User: The target is a DUF6883 domain-containing protein from Chromatiaceae: MRLPNANRAAIRPEKITHYLLSDDHPAGRHKARFFRACGFSKAAWKQLEAALLQHAVEHPVYEEQSTPFGVSYAIDGPLPSPDGRAPSIRAIWFLESGQNAPQFVTAYPLKARRN

The starting binder is an antibody Fv: VH: EVQLQQSGPELVQPGASVKISCKTSGYPFTELEIHWVKQSHGKSLEWIGGIITEFAIASYKQSFKDKATLTVDKSSSTAYMELNSLTSEDSAVYYCATESGDYWGQGTLVTVSA VL: DILLTQSPAILSVSPGERVSFSCRASQSVGNYLHWFQQRINGSPRLLIEYADKLKSGIPSRFSGSGSGTDFTLTINSVESEDIADYYCQQEVYPPYTFGSGTKLEIK

The two are predicted to dock like this:
């Protein structure tokens, strides 16, 4: 299964600049450390935006979860990064009931695959 | 400064359920991730799961998927954890914390009477 | 799951001594390893984040080192208020995990 309406997926800019790439966010700063270690930066924040949007298009949904307000989708796969490593990440997207564009929620690293 | 205030201790019968609250203040609730941690007597800390408060999106350690249910009430800035089908093995102190580990609740003692 | 092995289980030292706590991860966590203190009847308190970054308000006698799989927490000169359990935690790969803990006792 693919993310519904993935071509319309949207990321609020502050999710990238003030959360995923910010040392000051109480829920996001460990994630910010990770993404900056991969070479993403606030100055070029659209690079992370583009990578996350492409990740959502290229990879299948791993898990979906219904909520009273809509459906969340977990998408797992490698994220091309400026340092060239393409680490595996899980990205969480939310399609609110009655809307047609998934919203970005969060993303974090996954451990290396093992056989 | 973020503050997490948990509900008081619970003494419950085996087979019952309990719902622990974690009220937040000092930061916008919908920008937080609230995580829950179990600590049995004299044992280490065990991550139960976490909830993304903005959309009420919960994730769980596999061993807790059938035991714990995480929810939020945005209007009261409160996260909840419900534990079902309680046994003596569920007797523990339960903490809520922000994802970063910077802020912890005071803990909630749950005692399941034999 | 990433297993964090702490050793020894108990450290018993005299006031003023230097003490070191060991934490080993079953696979690399980079520098995403944190140290917590828990006094009796208290909540966990974050001491060190990212292996070696001392949190604001934590006494300078505490320090951390290591990367990858082997990590050390050090107290340069132990004080009586340091009587506590100490835990390492990895918080990069879910499920997030804690070590088994090391109890610090003062002789």
């Amino acid at each position: 299964m693919r993310l519904p309406n993935a071509n319309r997926a949207a990321i609020r800019p502050e999710k990238i600049t003030h959360y995923l790439l910010s040392d000051d966010h109480p829920a996001g700063r460990h994630k910010a450390r990770f993404f900056r270690a991969c070479g993403f930066s606030k100055a070029a924040w659209k690079q992370l935006e583009a990578a996350l949007l492409q990740h959502a298009v290229e990879h299948p949904v791993y898990e979906e979860q219904s909520t009273p307000f809509g459906v969340s989708y977990a998408i797992d796969g490698p994220l091309p990064s400026p340092d060239g490593r393409a680490p595996s990440i899980r990205a969480i997207w939310f399609l609110e009931s009655g809307q047609n564009a998934p919203q970005f929620v969060t993303a974090y690293p996954l451990k290396a695959r093992r056989n | 400064e973020v503050q997490l205030q948990q509900s008081g201790p619970e003494l419950v019968q085996p087979g019952a359920s309990v719902k622990i609250s974690c009220k937040t203040s000092g930061y916008p609730f919908t920008e937080l991730e609230i995580h829950w941690v179990k600590q049995s007597h004299g044992k280490s800390l065990e991550w139960i799961g976490g909830i993304i408060t903005e959309f009420a999106i919960a994730s769980y350690k596999q061993s807790f998927k059938d035991k714990a249910t995480l929810t939020v009430d945005k209007s009261s800035s409160t996260a909840y954890m419900e534990l079902n089908s309680l046994t003596s093995e569920d007797s523990a102190v339960y903490y809520c914390a922000t994802e970063s580990g910077d802020y912890w609740g005071q803990g909630t003692l749950v005692t399941v009477s034999a | 799951d990433i297993l964090l092995t702490q050793s020894p289980a108990i450290l018993s030292v005299s006031p003023g001594e230097r003490v070191s706590f060991s934490c080993r991860a079953s696979q690399s966590v980079g520098n995403y390893l944190h140290w917590f203190q828990q006094r009796i009847n208290g909540s966990p308190r974050l001491l060190i984040e990212y292996a070696d970054k001392l949190k604001s308000g934590i006494p300078s006698r505490f320090s951390g080192s290591g990367s990858g799989t082997d990590f050390t927490l050090t107290i340069n000169s132990v004080e009586s208020e340091d009587i506590a359990d100490y835990y390492c935690q990895q918080e990069v790969y879910p499920p997030y995990t804690f070590g088994s803990g090391t109890k610090l006792e003062i002789k």

Where do they meet?

Reply: Numbering runs sequentially along each chain. Both antibody chains gather around a target loop and helix spanning His25 to Arg33. Heavy CDR-H2 lies against the strands bearing target Phe94 and Val105, and light CDR-L3 reaches target Lys111. Every structure and outcome here comes from a computational prediction, with nothing measured in a lab.

User: With that design as the baseline, does heavy F55A/A56W with light H34N weaken or strengthen binding?

Reply: It greatly weakens predicted binding. Heavy Phe55 rests against target Phe94 and Val105, while heavy Ala56 and light His34 have no steady partner. The variant has no reliable pose, so its contacts are unknown. Taking an aromatic ring off a hydrophobic patch is a plausible cost, but the three replacements cannot be separated. The baseline stays.

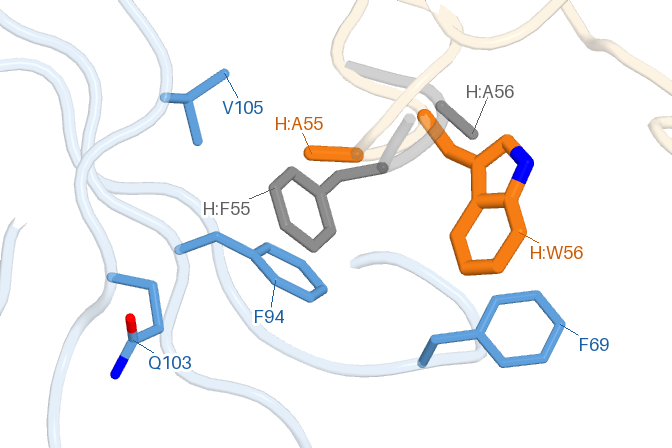
Heavy F55A/A56W near target Phe69, Phe94 and Val105, with old side chains gray, new ones orange and target residues blue. These views use one predicted model apiece and draw its polar contacts as dashes; some don't hold up in repeat predictions, and the text doesn't count them.

User: Does heavy E54Y/S100L with light V92Y compromise recognition of the target?

Reply: Yes, predicted recognition is badly compromised. In the baseline, heavy Glu54 forms salt bridges with target Arg12 and Lys15, heavy Ser100 hydrogen-bonds with target Pro26 and His30, and light Val92 makes no steady contact. The variant cannot be placed with confidence. Lost charge pairing or added bulk could be responsible, and none of these replacements is kept.

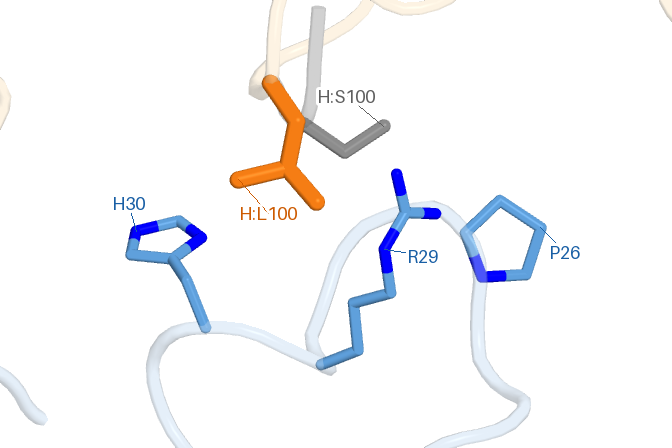
Heavy S100L beside target Pro26, Arg29 and His30.

User: Does heavy F55Y with light V92L reduce binding?

Reply: No, it increases predicted binding, and this variant becomes the baseline. Heavy Tyr55 keeps a ring against target Phe94 and Val105. In CDR-L3, the longer light Leu92 reaches target Pro109, while elsewhere heavy Leu32 loses contact with target Pro26. The new hydrophobic contact may explain the gain, though this pair alone cannot assign credit.

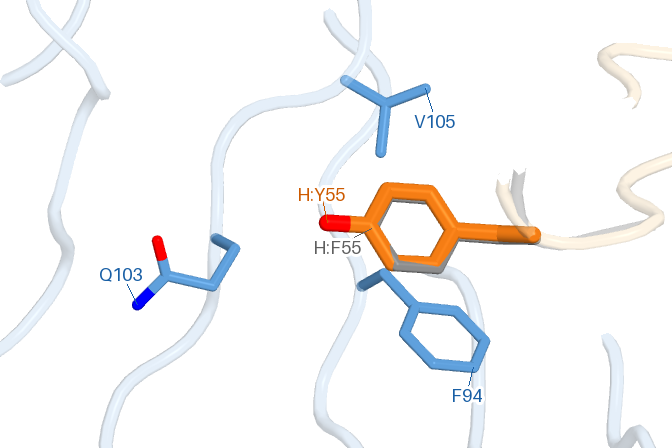
Heavy F55Y with target Phe94, Gln103 and Val105.

User: Is the light H34Q variant better, worse or a tie?

Reply: A predicted tie. Histidine and glutamine both merely graze target His30 from this CDR-L1 position. Light Tyr50 gains a hydrogen bond to the backbone of target Arg29, without evident benefit. The baseline keeps light His34.

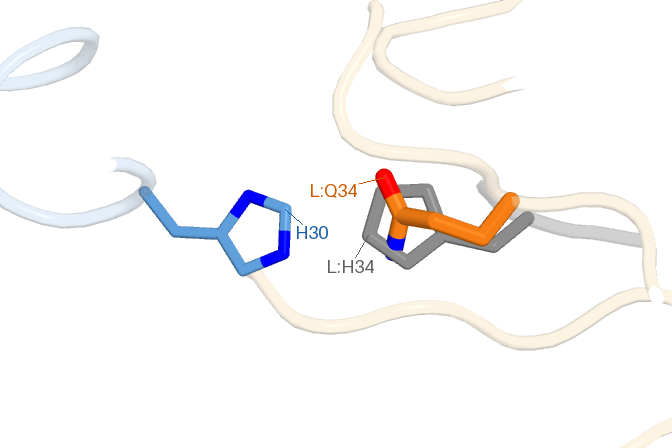
Light H34Q next to target His30.

User: Does light L92V weaken or strengthen binding?

Reply: It sharply weakens predicted binding. Light Leu92 sits against target Pro109, and with valine restored no dependable pose emerges. This isolates the leucine as important alongside heavy Tyr55, probably for its reach, and it stays. The contacts do not explain the size of the drop, since the starting design docks with valine.

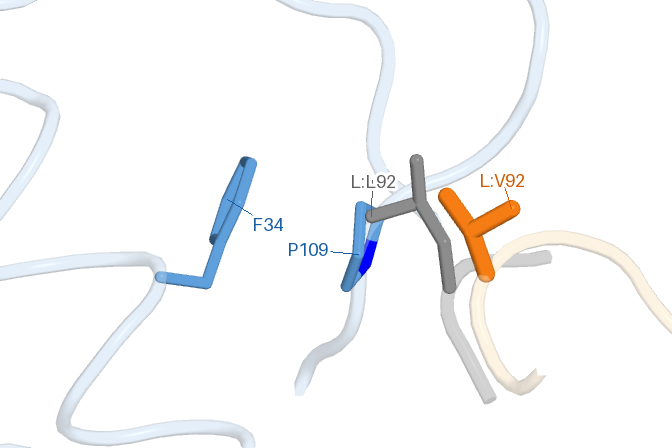
Light L92V with target Phe34 and Pro109.

User: Does heavy S100E with light Y93W compromise recognition?

Reply: Yes, severely, according to the prediction. The backbone of heavy Ser100 in CDR-H3 hydrogen-bonds to target His30, and light Tyr93 lies along target Pro109, Leu110 and Lys111. Both replacements are larger and might crowd these sites, but the variant's pose is too uncertain to tell. Neither is kept.

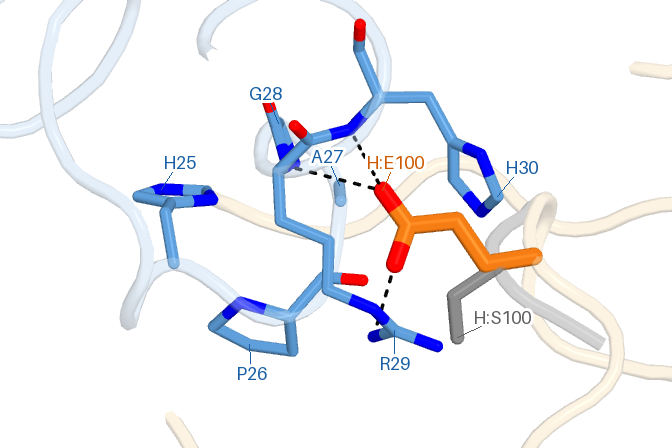
Heavy S100E beside the target stretch from His25 to His30.

User: Does heavy E54W with light Y32V reduce binding?

Reply: Yes, it reduces modelled binding. Heavy Trp54 gives up the salt bridges to target Arg12 and Lys15 and only brushes target Phe69, which heavy Ala56 now contacts. Light Val32 loses the tyrosine's packing on target Phe34 and its hydrogen bond to that residue's backbone. Either loss could matter, and the baseline stands.

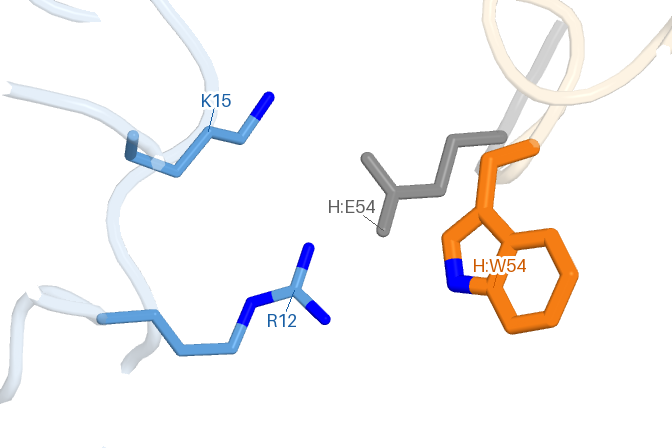
Heavy E54W with target Arg12 and Lys15.

User: How would you tag light Y93I: better, worse or tie?

Reply: Worse, by a wide predicted margin. Light Tyr93 spans target Pro109, Leu110 and Lys111, whereas the isoleucine variant yields no trustworthy pose. A shorter side chain that branches near the backbone may fit this loop poorly. The tyrosine stays.

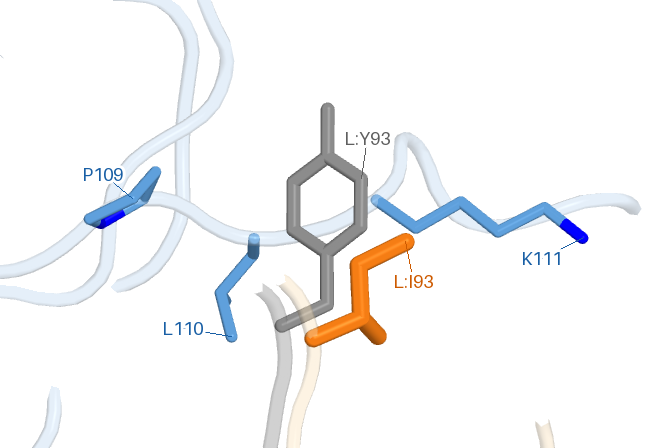
Light Y93I laid onto the baseline's pose, with target Pro109, Leu110 and Lys111.

User: Does light N31D weaken or strengthen binding?

Reply: It strengthens predicted binding and joins the baseline. Light Asn31 in CDR-L1 hardly touches target Arg33, while aspartate forms a salt bridge with it. The two side chains are nearly the same shape, so the added negative charge is the likely cause. Light Ile2 also gains contact with target Lys111.

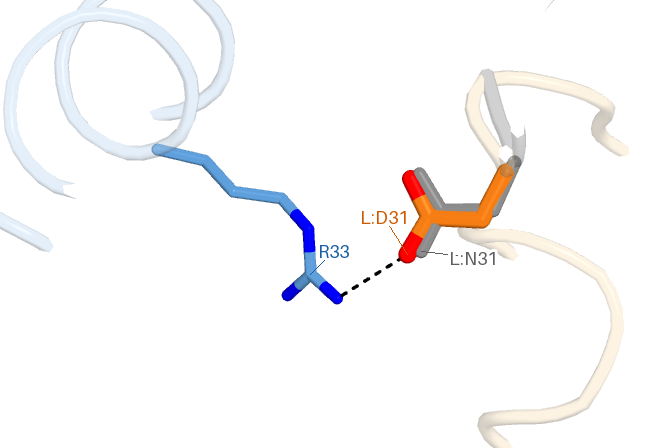
Light N31D beside target Arg33.

User: Does light Y32L compromise recognition?

Reply: No, predicted recognition improves, and the leucine is carried forward. Light Tyr32 lies against target Arg33 and Phe34, hydrogen-bonding to the latter's backbone; leucine instead nestles against target His30 and Arg33. It may suit this helix by offering hydrophobic reach that valine lacks.

Other shifts complicate that reading. Heavy Tyr55 gains a backbone hydrogen bond to target Thr67 and contact with target Glu96, and heavy Lys74 meets target Phe69. Meanwhile, heavy Glu54 loses its bridge to target Lys15, light Ile2 leaves target Lys111, and light Tyr50 loses its hydrogen bond to target His30.

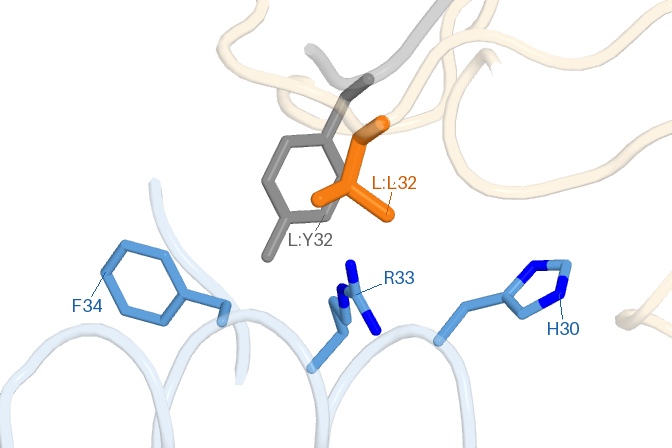
Light Y32L with target His30, Arg33 and Phe34.

User: Does heavy Y27W reduce binding?

Reply: Yes, predicted binding falls steeply. Either ring at this CDR-H1 position rests on target Pro26, so the local contact does not explain it. Heavy Tyr55 leaves target Glu96 and light His34 loses a hydrogen bond to target His30, although heavy Glu54 regains target Lys15. The larger ring may shift the overall fit. Heavy Tyr27 stays.

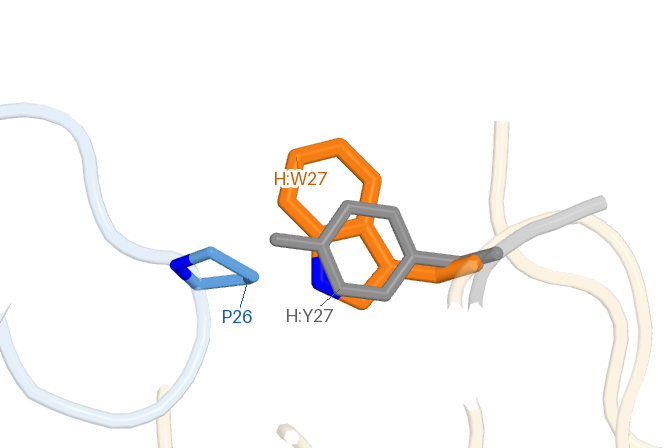
Heavy Y27W next to target Pro26.

User: Better, worse or tie for light Y93M?

Reply: Worse in the prediction, so the baseline holds. Methionine touches target Pro109, Leu110 and Lys111 just as tyrosine does, but a flexible chain may cover them less well than a flat ring. Light Lys53 also comes close to target Arg33, a potentially repulsive pairing.

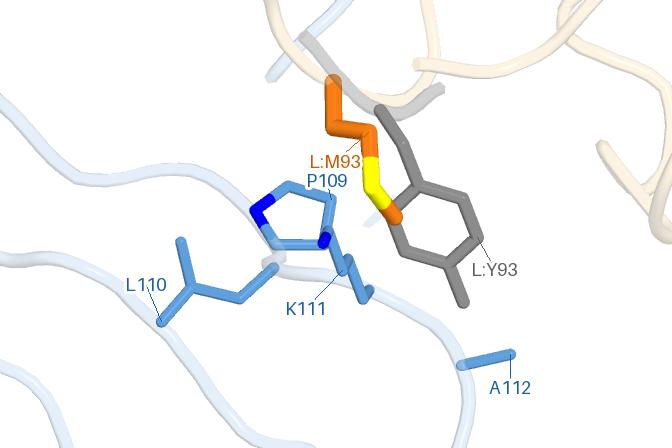
Light Y93M along target Pro109, Leu110, Lys111 and Ala112.

User: Does heavy Y55S with light H34S/Y50N weaken or strengthen binding?

Reply: It greatly weakens computed binding. Heavy Ser55 keeps contact with target Phe94 but loses target Thr67, Glu96 and Val105. Light Ser34 only grazes target His30, where histidine packs and hydrogen-bonds. Light Asn50 retains target Arg33 but loses target His30 and the Arg29 backbone, and light Glu49 also loses its bond to target His30. Despite a few new contacts elsewhere, the smaller side chains probably leave two patches poorly covered. None is kept.

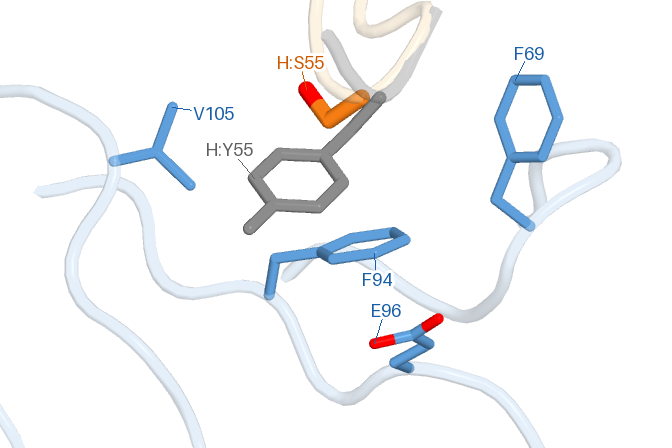
Heavy Y55S with target Phe69, Phe94, Glu96 and Val105.

User: Does heavy E54V with light P94F compromise recognition?

Reply: Yes, predicted recognition is compromised. In this baseline heavy Glu54 only skims target Arg12 and Phe69, and valine skims just the latter. Light Pro94 contacts target Tyr108 and Leu110, while phenylalanine keeps only Tyr108. Heavy Tyr55 gains a hydrogen bond to target Glu96, but lost charge or altered CDR-L3 packing may outweigh it. The baseline is unchanged.

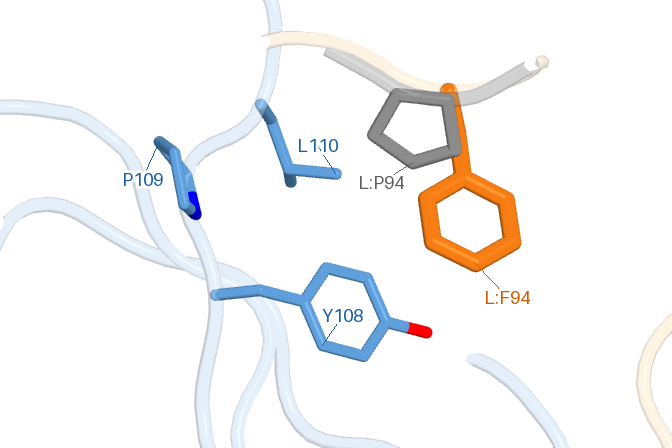
Light P94F with target Tyr108, Pro109 and Leu110.

User: Does light Y93S reduce binding?

Reply: Yes, it reduces predicted binding. Serine hydrogen-bonds to the backbone of target Pro109 and Lys111 and still touches target Leu110 and Lys111, but the ring's packing on Pro109 is gone. Some contacts appear elsewhere, while light His34 and Glu49 lose their hydrogen bonds to target His30. New polar bonds seem not to make up for the tyrosine's fit, so it stays.

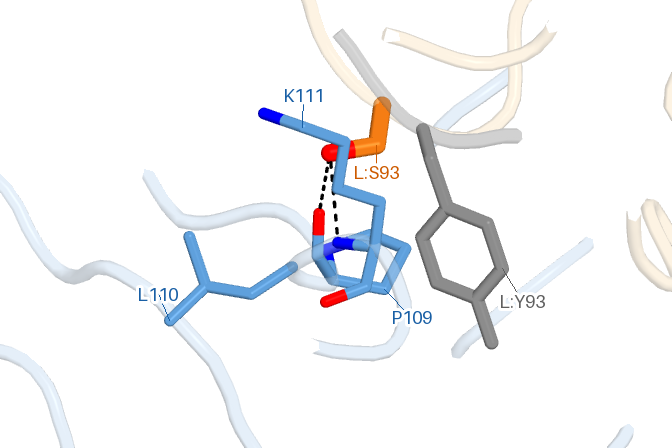
Light Y93S beside target Pro109, Leu110 and Lys111.

User: Which tag fits heavy E33A: better, worse or tie?

Reply: Worse, as modelled. Heavy Glu33 in CDR-H1 forms a salt bridge with target Lys31, whereas alanine scarcely reaches target Ala27. Heavy Ser100 gains a hydrogen bond to target Arg29, and heavy Tyr55 leaves target Glu96. Removing both charge and bulk beside a basic helix is the likely cost. The replacement is dropped.

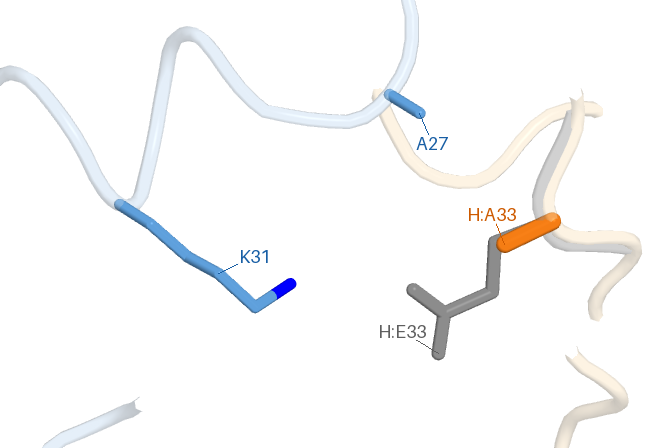
Heavy E33A with target Ala27 and Lys31.

User: Does heavy S100E with light Y50E/Y93M weaken or strengthen binding?

Reply: It weakens predicted binding by a large margin. Heavy Glu100 exchanges serine's bond to the target Pro26 backbone for packing along target Ala27 to His30 and bonds to the Arg29 and His30 backbone. Light Glu50 trades a bond to the target Arg29 backbone for a salt bridge with target Arg33. However, light Met93 retains only target Lys111, and heavy CDR-H2 loses contacts with target Thr67, Phe69 and Glu96. Local gains may come at the expense of the wider fit. The baseline stays.

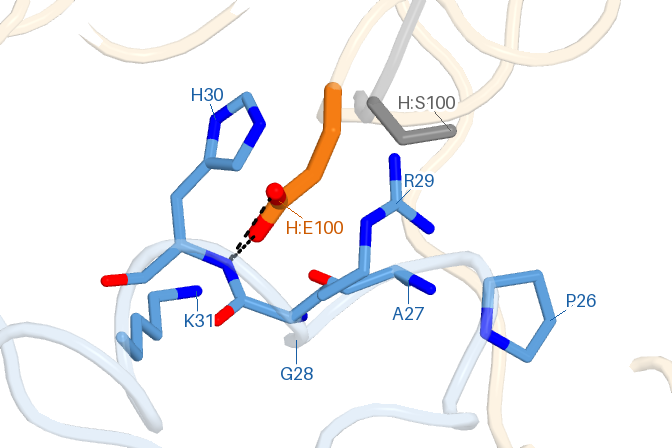
Heavy S100E alongside the target stretch from Pro26 to Lys31.

User: Does heavy E33D with light E91S/P94H compromise recognition?

Reply: No, predicted recognition improves, and all three enter the baseline. Heavy Asp33 rests against target Ala27 instead of bridging to target Lys31. Light Ser91 touches and hydrogen-bonds to target His30, as glutamate does, and light His94 keeps target Tyr108 but loses Leu110.

Elsewhere, heavy Glu31 bonds to target His25, heavy Leu32 meets target Pro26 and heavy Ser100 meets target His30, while heavy Tyr55 leaves target Glu96. Closer seating around the target's Pro26 loop may explain the gain, but no single replacement can take the credit.

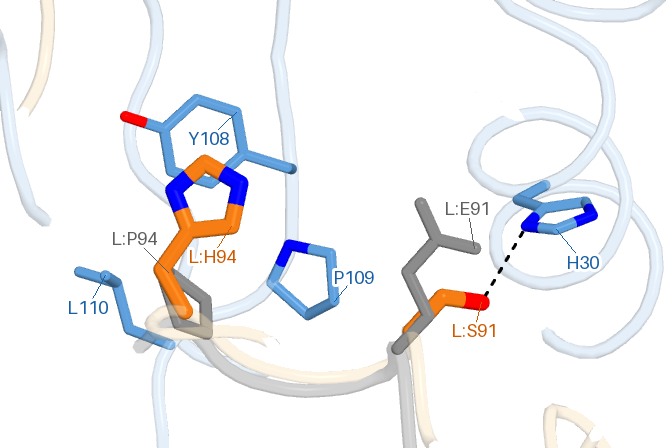
Light E91S/P94H with target His30, Tyr108, Pro109 and Leu110.

User: Which design ranks best overall?

Reply: The one carrying heavy E33D/F55Y and light N31D/Y32L/E91S/V92L/P94H. It ranks far above the start, with a confidently predicted interface.

Its sequence is: VH: EVQLQQSGPELVQPGASVKISCKTSGYPFTELDIHWVKQSHGKSLEWIGGIITEYAIASYKQSFKDKATLTVDKSSSTAYMELNSLTSEDSAVYYCATESGDYWGQGTLVTVSA VL: DILLTQSPAILSVSPGERVSFSCRASQSVGDLLHWFQQRINGSPRLLIEYADKLKSGIPSRFSGSGSGTDFTLTINSVESEDIADYYCQQSLYHPYTFGSGTKLEIK

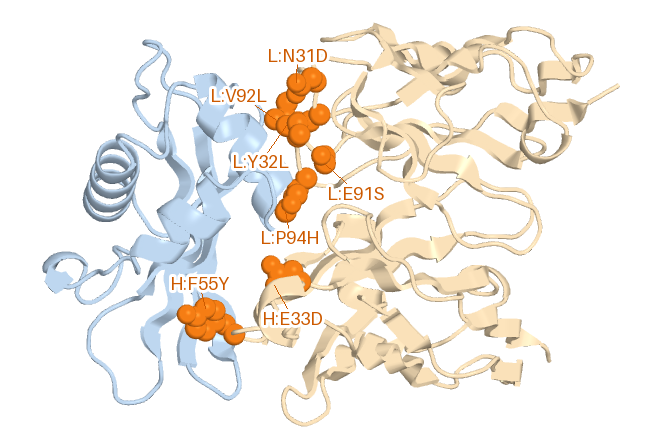
The whole final complex, with the target pale blue, the binder pale orange and side chains that differ from the start as orange spheres.

User: What does this target want from a binder?

Reply: The predictions favor acidic side chains facing its basic ones. Light Asp31 pairs with target Arg33, the best-isolated example. Heavy Asp102 and light Glu49 pair with target Arg29, heavy Glu99 with target Lys31, and heavy Glu54 with target Arg12. Target His30 takes hydrogen bonds from light His34, Glu49 and Ser91, with light Leu32, light Tyr50 and the small heavy Ser100 packed around it.

They also favor closely sized hydrophobic and aromatic groups: heavy Tyr27 on target Pro26, heavy Tyr55 and Ile57 on target Phe94 and Val105, light Leu92 on target Phe34 and Pro109, and light Tyr93 along target Pro109 to Lys111.

Single replacements argue against tryptophan at heavy 27, alanine at heavy 33, valine at light 92, and isoleucine, methionine or serine at light 93. Shrinking heavy 55, enlarging heavy 100 and removing the acid at heavy 54 also look unfavorable, though that evidence comes only from variants with several replacements.